Tuning an antibody against the protein component of ribonuclease P

Our target is the protein component of bacterial ribonuclease P, the enzyme that trims the 5′ ends of transfer RNA precursors.

Here is its sequence: MKFETLKRKSDFSRVIKEGSCKRDKYLTLYIFKKAETFGLVRIGLGVSKKIGGAVLRNRIKRVLREALRKVEIKSYNNLDILILVKLDIVTASFLEIKNKLEYSLNSFLTGQL

The site brings together several kinds of surface. Target I31, F32 and K33 lie on a strand that runs into a loop carrying A35, E36 and F38. To one side are E18, at the end of a helix, G19 in a turn and S20 on a strand. A second loop supplies S75, Y76 and N77, and another helix presents F108, L109 and T110.

The binder is an antibody Fv, and we start from this design: VH: EVQLQQSGPVLVKPGASVKISCKASGYTFTIEYTHWVRQSNGKSLEWIGRIYNKTGKTSYKHNFKDKASLTVDKSSSTAYMELHSLTSEDSAVYYCARDNLDYWGQGTTLTVSS VL: QAVVTQESALTTSPGETVTLTCRSSTGAITERNPANWVQEKPDHLFTGLIAGTKYRVPGVPARFSGSLIGDKAALTITGAQTEDEAIYFCALYHKDQYVFGGGTKLTVL

Backbone model:
């Protein structure tokens, strides 16, 4: 999917405070739908220092961004999304990461398991 | 399947208040906004306002600010519109809709009789 | 306050292409004030067709498309069907609000 990077600290805070949250084994997701103009998705990625050093965390972020470009979500909404990864993601293949992201995002957006 | 199920038709006297419900299913309610719209005389549509289902933040068209009050109950995935100080001019069919107006309730007919 | 203007009525035949238009009194329709298209069928059945000027709502038949034509928003039905006989409303998103047009009655004969 096409998306921009969520950058400002105030935007992160708003997504956490006002967005809806879903947690699973691999991810914590926050989604905040903006009541503004149609079609813009912004994504922030969080990788805890607990997972590893800067090299590992940056590699994980790169893999997540590449995987997200291959994810299809059935949404045309104006969304801010924050994705916080858990330790278990470190051992997942690229395809596993892409499939987990796609499943988690779509199930959260549709209200289905 | 996205579904918005509204409460049934209402007949009231002038000066009364009514509360219309809109029960949502088939989507994550707290991500979405609920819009309210009315149709008078089977013709024009008027946007009344919206509510963010997560926080309860509202926005109203100016002429409805004192007429309508929007609320949500997140635990039941239900949005509400209360209409105040009703007159015969408020007789219309009232709709809830999801953001982007993509899915609509079946409508609630309000009749204010003198 | 914006006024949204639509054709009051249009007639077409099955298999024909018909275009409905939507104009704002405040100027050209742009991506900053996108148009949504909503269909009303008998018994007050409202269905969203197009959001954000050009994006088809999931499940809406591919014969429905949205676009900008000059300073107007347009709904095009390519190969009209008899079940497309309905009233079509344009709604503009403007300053945190929707403003509706008067609706176009489409007759398919």
């Amino acid at each position: 999917m096409k998306f921009e990077t969520l950058k400002r600290k105030s935007d992160f805070s708003r997504v956490i405070k006002e967005g809806s949250c879903k947690r699973d084994k691999y991810l914590t997701l926050y989604i905040f739908k903006k009541a503004e103009t149609f079609g813009l998705v912004r994504i922030g990625l969080g990788v805890s220092k607990k997972i590893g050093g800067a090299v590992l965390r940056n590699r994980i972020k790169r893999v997540l961004r590449e995987a997200l470009r291959k994810v299809e979500i059935k949404s045309y909404n104006n969304l801010d999304i924050l994705i916080l990864v858990k330790l278990d993601i470190v051992t997942a293949s690229f395809l596993e990461i892409k499939n987990k992201l796609e499943y988690s995002l779509n199930s959260f957006l549709t209200g289905q398991l | 399947e996205v579904q918005l199920q509204q409460s049934g038709p209402v007949l009231v006297k002038p000066g009364a208040s009514v509360k219309i419900s809109c029960k949502a299913s088939g989507y994550t309610f707290t991500i979405e906004y609920t819009h309210w719209v009315r149709q008078s005389n089977g013709k024009s549509l008027e946007w009344i306002g919206r509510i963010y289902n997560k926080t309860g933040k509202t926005s109203y068209k100016h002429n409805f600010k004192d007429k309508a009050s929007l609320t949500v109950d997140k635990s039941s995935s239900t949005a509400y519109m209360e209409l105040h100080s009703l007159t015969s001019e408020d007789s219309a069919v009232y709709y809830c809709a999801r953001d982007n107006l993509d899915y609509w309730g079946q409508g609630t007919t309000l009749t204010v009789s003198s | 306050q914006a006024v949204v203007t639509q054709e009051s009525a249009l007639t077409t035949s099955p298999g024909e292409t018909v275009t409905l238009t939507c104009r704002s009194s405040t100027g050209a329709i742009t991506e900053r004030n996108p148009a949504n298209w909503v269909q009303e069928k008998p018994d007050h059945l409202f269905t969203g067709l197009i959001a954000g000027t050009k994006y088809r709502v999931p499940g809406v038949p591919a014969r429905f498309s949205g676009s900008l034509i000059g300073d107007k928003a347009a709904l095009t039905i390519t190969g009209a069907q008899t079940e497309d006989e309905a009233i079509y409303f344009c709604a503009l998103y403007h300053k945190d609000q929707y403003v509706f047009g008067g609706g176009t009655k489409l007759t398919v004969l």

I call its heavy chain HC and its light chain LC, and number each sequentially, without an antibody numbering scheme. Every structure and every change in binding here is computed, not measured. Each step makes its substitutions on the best design so far, which at the outset is the starting design.

1. We begin in CDR-H2 with HC R50M/Y52I. HC R50 rests against target A35, while HC Y52 lies against target E18 and F32 and hydrogen-bonds to the E18 backbone. What happens to predicted binding is that it goes down sharply, so we keep the starting design. The variant has no reliable placement on the target. Isoleucine offers neither the ring nor the hydroxyl of tyrosine, which may matter, but methionine also removes a charge, and we cannot separate the two effects.

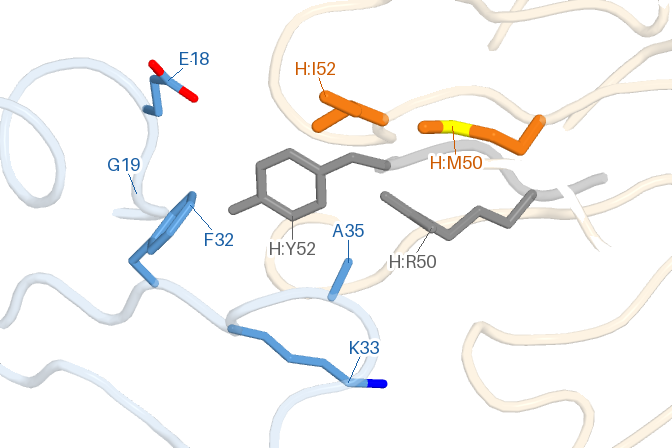
HC R50M/Y52I near target E18, F32 and A35, with old side chains in gray, new ones in orange and target residues in blue. Here and below, any dashes link polar atoms that lie close in one sampled model; the text counts only contacts that most of the models share.

2. Now take HC D102E/LC P58V. Both old residues meet target Y76: HC D102, in CDR-H3, through a hydrogen bond, and LC P58, in CDR-L2, through packing. The predicted call is that binding hardly changes, and neither substitution is kept. The glutamate finds no lasting partner, and the valine sits against target S75. HC N100 lets go of target Y76 and N77, while HC T28 gains a backbone hydrogen bond with target L109. The interface seems able to absorb some rearrangement along this edge.

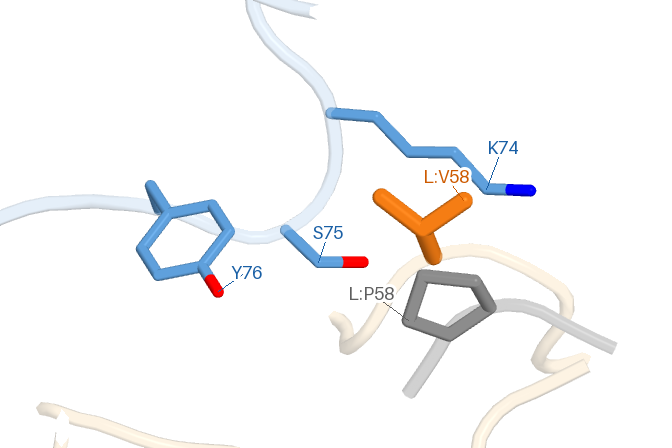
LC P58V beside target S75 and Y76.

3. Next is HC Y33D, in CDR-H1. The tyrosine lies against target K33 and A35 and hydrogen-bonds to the K33 backbone. HC Y33D greatly weakens predicted binding and is set aside. No convincing complex emerges. You might expect an acid to suit a neighbouring lysine, but aspartate is probably too short to reach the same backbone group, and it has no ring to cover this surface.

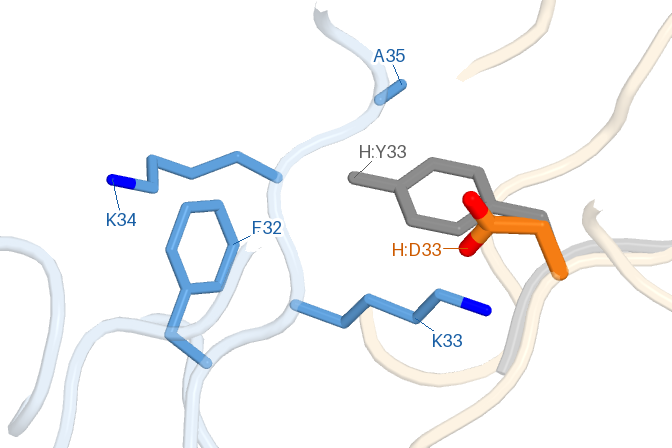
HC Y33D, with the variant laid onto the earlier design's pose, near target K33 and A35.

4. We move to CDR-L2 for LC V57R. The valine only grazes target Y76. Predicted affinity after LC V57R stands above that of the starting design, so the variant becomes the best design so far. The arginine now packs against Y76, although HC T55 loses touch with target E18. The likely reason is reach: arginine is long, and its flat, charged tip is a good partner for an aromatic ring.

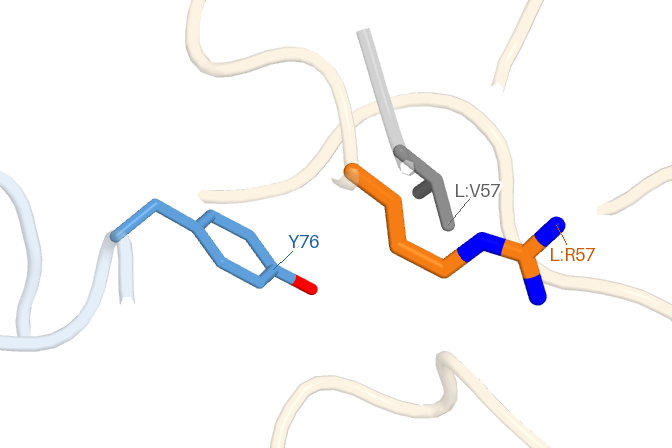
LC V57R beside target Y76.

5. In CDR-H3 we try HC N100F. The asparagine nestles against target F38 and Y76. Engagement of the target by this variant is predicted to wane drastically, and the asparagine stays. The model cannot settle on a bound arrangement. Aromatic neighbours do not guarantee room for another ring, and phenylalanine may simply be too bulky here.

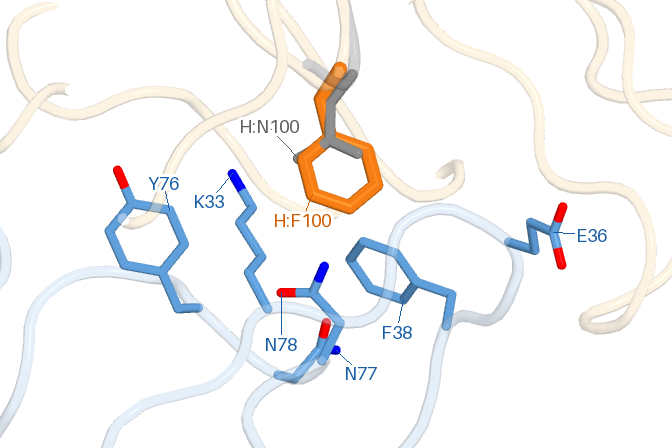
HC N100F near target F38, Y76 and N77.

6. Consider HC I31P/Y52E. HC I31, in CDR-H1, touches a hydrophobic patch made of target I31, F108 and L109, and HC Y52 holds target E18 and F32. The modelled complex is likely far looser than with the best design so far, so we leave this pair behind. There is no trustworthy pose to inspect. Proline could bend the loop and shrink the hydrophobic contact, while glutamate would replace a ring with a negative charge beside target E18. Either could be responsible.

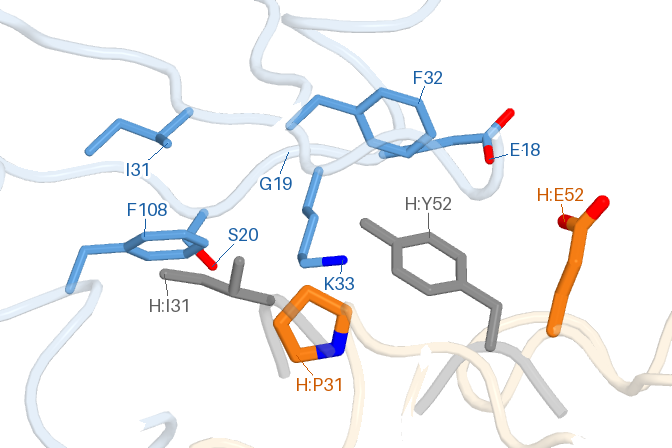
HC I31P/Y52E near target E18, I31, F32 and F108.

7. Back in CDR-H3, we have HC D99N/N100S. HC D99 packs against target K33 and forms a salt bridge with it, but also sits near the like charge of target E36. HC N100 contacts target F38 and Y76. What happens to computed binding is that it goes down, and both old residues remain. The new asparagine hydrogen-bonds to the backbone of target A35, and the serine merely brushes target T37. CDR-H1 also sheds contacts with target S20, I31 and T110. My reading is that relief from repulsion does not pay for the lost salt bridge and aromatic packing together.

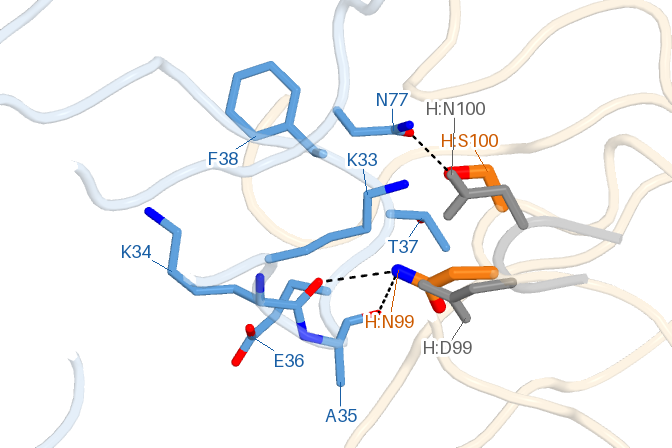
HC D99N/N100S near target K33, A35, E36, T37 and F38.

8. Now for HC D99E/LC P58F. HC D99 pairs with target K33, and LC P58, in the current design, makes only glancing contact with target Y76. The predicted call is a large reduction in binding, so neither goes forward. The variant lacks a dependable pose even though the negative charge survives. A longer acid may be misplaced between target K33 and E36, or the phenylalanine may disturb CDR-L2.

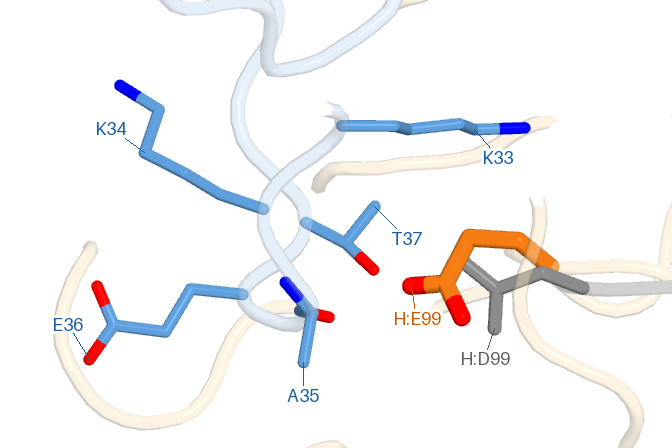
HC D99E near target K33 and E36.

9. This step is HC Y52N/LC Y98I. HC Y52 again starts on target E18 and F32, and LC Y98, in CDR-L3, leans on target E36. HC Y52N/LC Y98I severely weakens modelled binding and is discarded. The asparagine makes no steady contact, the isoleucine lies against target F38, and HC N100 comes away from target Y76. Isoleucine, glutamate and asparagine at HC 52 have each accompanied a large predicted loss. That suggests the tyrosine matters, though it has never been changed alone.

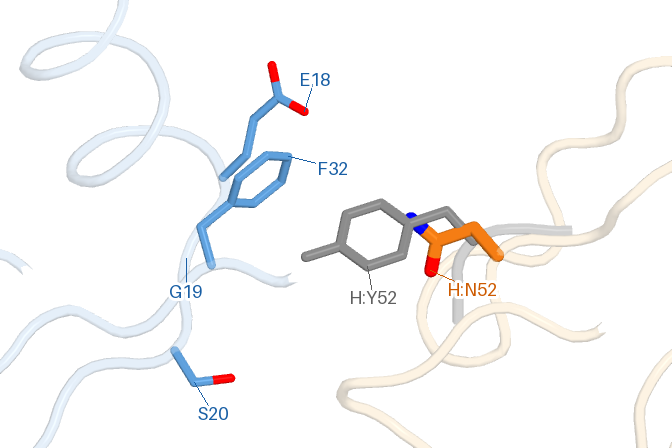
HC Y52N near target E18 and F32.

10. Here we combine HC Y27T/LC Y98L. HC Y27, in CDR-H1, shares a backbone-to-backbone hydrogen bond with target T110, and LC Y98 packs against target E36. Predicted affinity stands below that of the best design so far, and the pair is dropped. Neither new residue keeps hold of the target, and HC T30, I31 and E32 each lose a contact. Threonine has the same backbone groups as tyrosine, so perhaps the ring helps to shape CDR-H1, but the leucine's share is unknown.

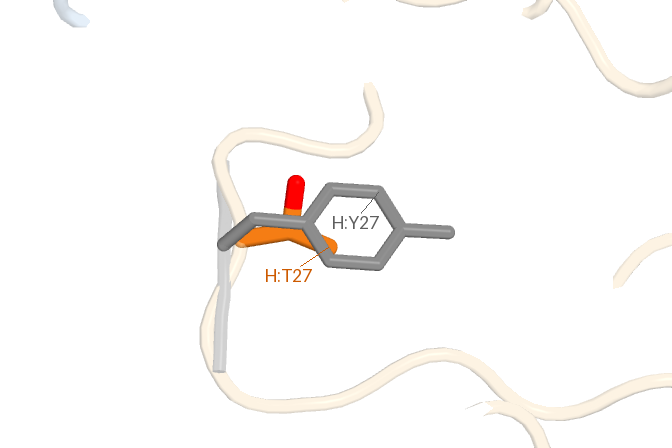
HC Y27T, with the old binder laid onto the new pose and no target residue close enough to be drawn.

11. We return to the tyrosine that covers target K33 and A35, with HC Y33P. Predicted engagement of the target falls away steeply, so the tyrosine stays. No credible binding mode is found. Proline, like aspartate, lacks the ring and the far-reaching hydroxyl, and it may strain the loop as well.

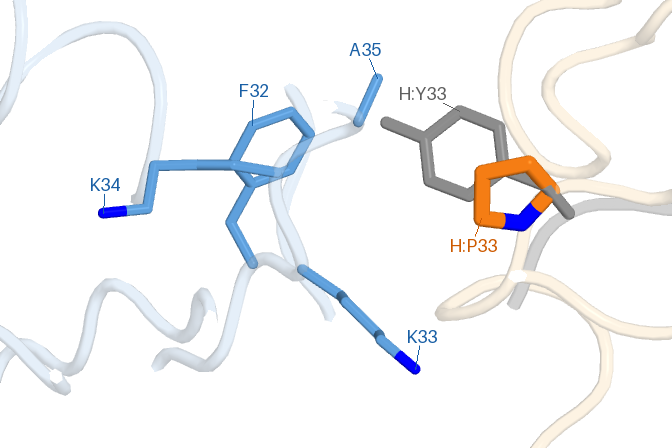
HC Y33P near target K33 and A35.

12. At the same position, HC Y33L puts a branched hydrophobe in place of the ring that packs on target K33 and A35 and bonds to the K33 backbone. The computed complex is likely much looser than with the best design so far, and leucine is not kept. It still touches both residues, but the hydrogen bond is gone, and HC N100, LC A51 and LC Y55 all lose packing against target Y76. Hydrophobic bulk alone seems insufficient. Taken with aspartate and proline, this suggests that the position needs tyrosine's combination of ring and hydroxyl.

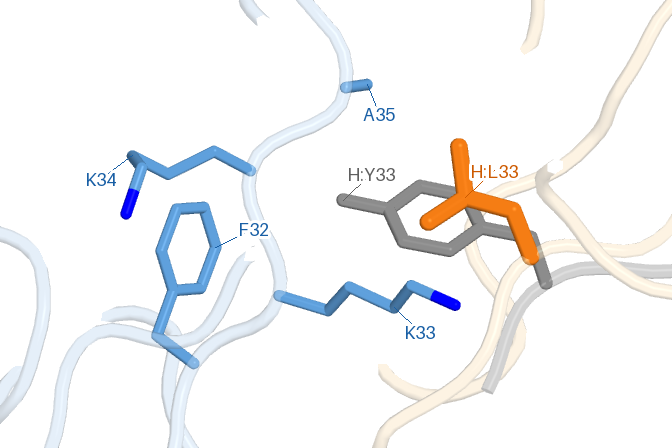
HC Y33L near target K33 and A35.

13. Next comes HC G26L/D99K. HC G26, in CDR-H1, just skims target T110, and HC D99 forms the salt bridge to target K33. What happens to predicted binding is that it plunges, and we keep neither substitution. The model offers no assured pose. Lysine might suit target E36, but it would face the positive charge of K33, and leucine may not tolerate the backbone shape that glycine allows.

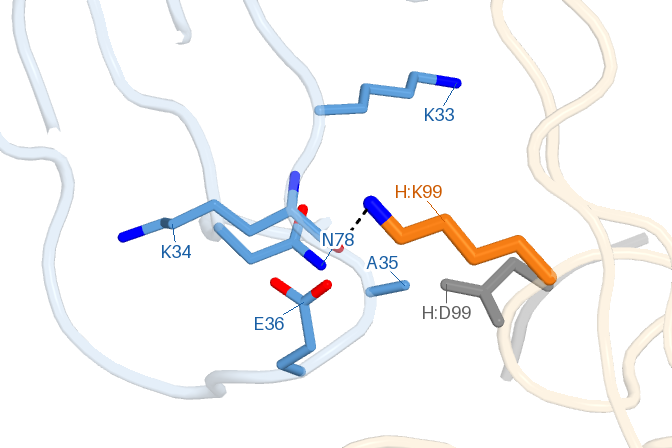
HC D99K near target K33 and E36.

14. Now look at HC K54N/LC N33R. HC K54, in CDR-H2, lightly touches target E18, G19 and S20, and LC N33, in CDR-L1, has no regular target partner. The predicted call is enhanced binding, and both substitutions enter the best design so far. HC N54 hydrogen-bonds to the backbone of E18 and G19 and packs against S20. Nearby, HC T55 regains target E18 and HC K57 forms a salt bridge with it, although CDR-H1 gives up some contacts. A short amide plausibly fits this turn better than a long lysine. LC R33 makes no steady contact, but we cannot exclude an indirect contribution.

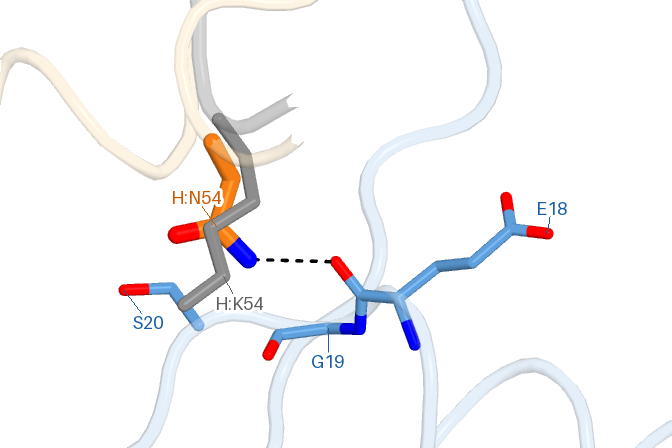
HC K54N beside target E18, G19 and S20.

15. In CDR-L3 we try LC K95R/Y98L. LC K95 has no consistent contact, while LC Y98 now both packs against target E36 and hydrogen-bonds to it. LC K95R/Y98L improves predicted binding, and both are carried forward. The arginine only brushes E36, and the leucine has no steady partner, so the new contacts hardly explain the result. The gain may be indirect: HC R50 moves onto target E36, HC D99 no longer crowds that like charge, HC E32 hydrogen-bonds to target Y76, and HC I31 recovers target I31. Remember that LC Y98L also appeared in a predicted loss in step 10, so we cannot call it helpful on its own.

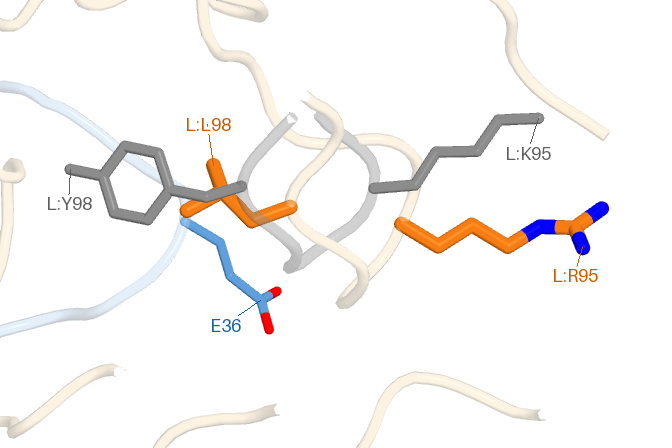
LC K95R/Y98L near target E36.

The overall best design carries HC K54N and LC N33R/V57R/K95R/Y98L. It is predicted to bind far better than the start, with a confidently modelled interface.

Here is its sequence: VH: EVQLQQSGPVLVKPGASVKISCKASGYTFTIEYTHWVRQSNGKSLEWIGRIYNNTGKTSYKHNFKDKASLTVDKSSSTAYMELHSLTSEDSAVYYCARDNLDYWGQGTTLTVSS VL: QAVVTQESALTTSPGETVTLTCRSSTGAITERRPANWVQEKPDHLFTGLIAGTKYRRPGVPARFSGSLIGDKAALTITGAQTEDEAIYFCALYHRDQLVFGGGTKLTVL

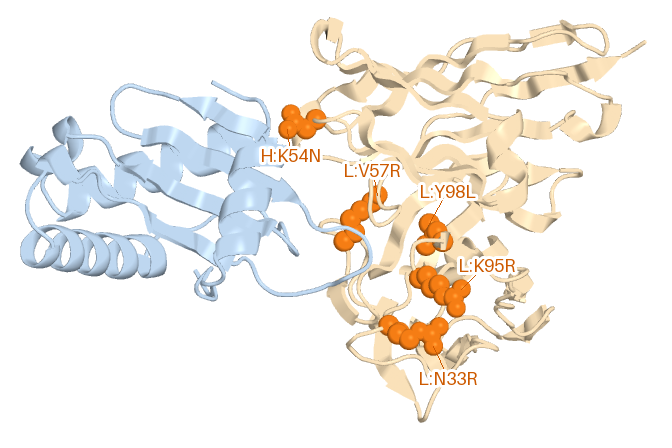
The whole final complex, with the target in pale blue, the binder in pale orange and the side chains that differ from the start as orange spheres.

So what does this target want? At the centre, the predictions favor enclosing target K33 with the tyrosine at HC 33 and the acids at HC 32 and 99. They favor a compact amide at HC 100 against target F38. The evidence is firmest for HC Y33 and N100, which were each changed alone, whereas HC D99 was always changed in company.

Along target E18 to S20, the predictions favor backbone hydrogen bonds from a tyrosine at HC 52 and an asparagine at HC 54, with HC K57 answering the charge of E18. The best design also keeps hydrophobic HC I31 on target I31, F108 and L109, with HC T28 bonding to the backbone nearby, and it pairs HC R50 with target E36. Arginine at LC 57 gives the one predicted gain we can assign to a single substitution, though its contact with target Y76 does not persist in the final model.

The predictions argue against replacing HC Y33, putting a large ring at HC 100 or introducing proline into CDR-H1, and, less directly, against altering HC Y52 or D99. They favor preserving that heavy-chain core and seeking gains around its rim.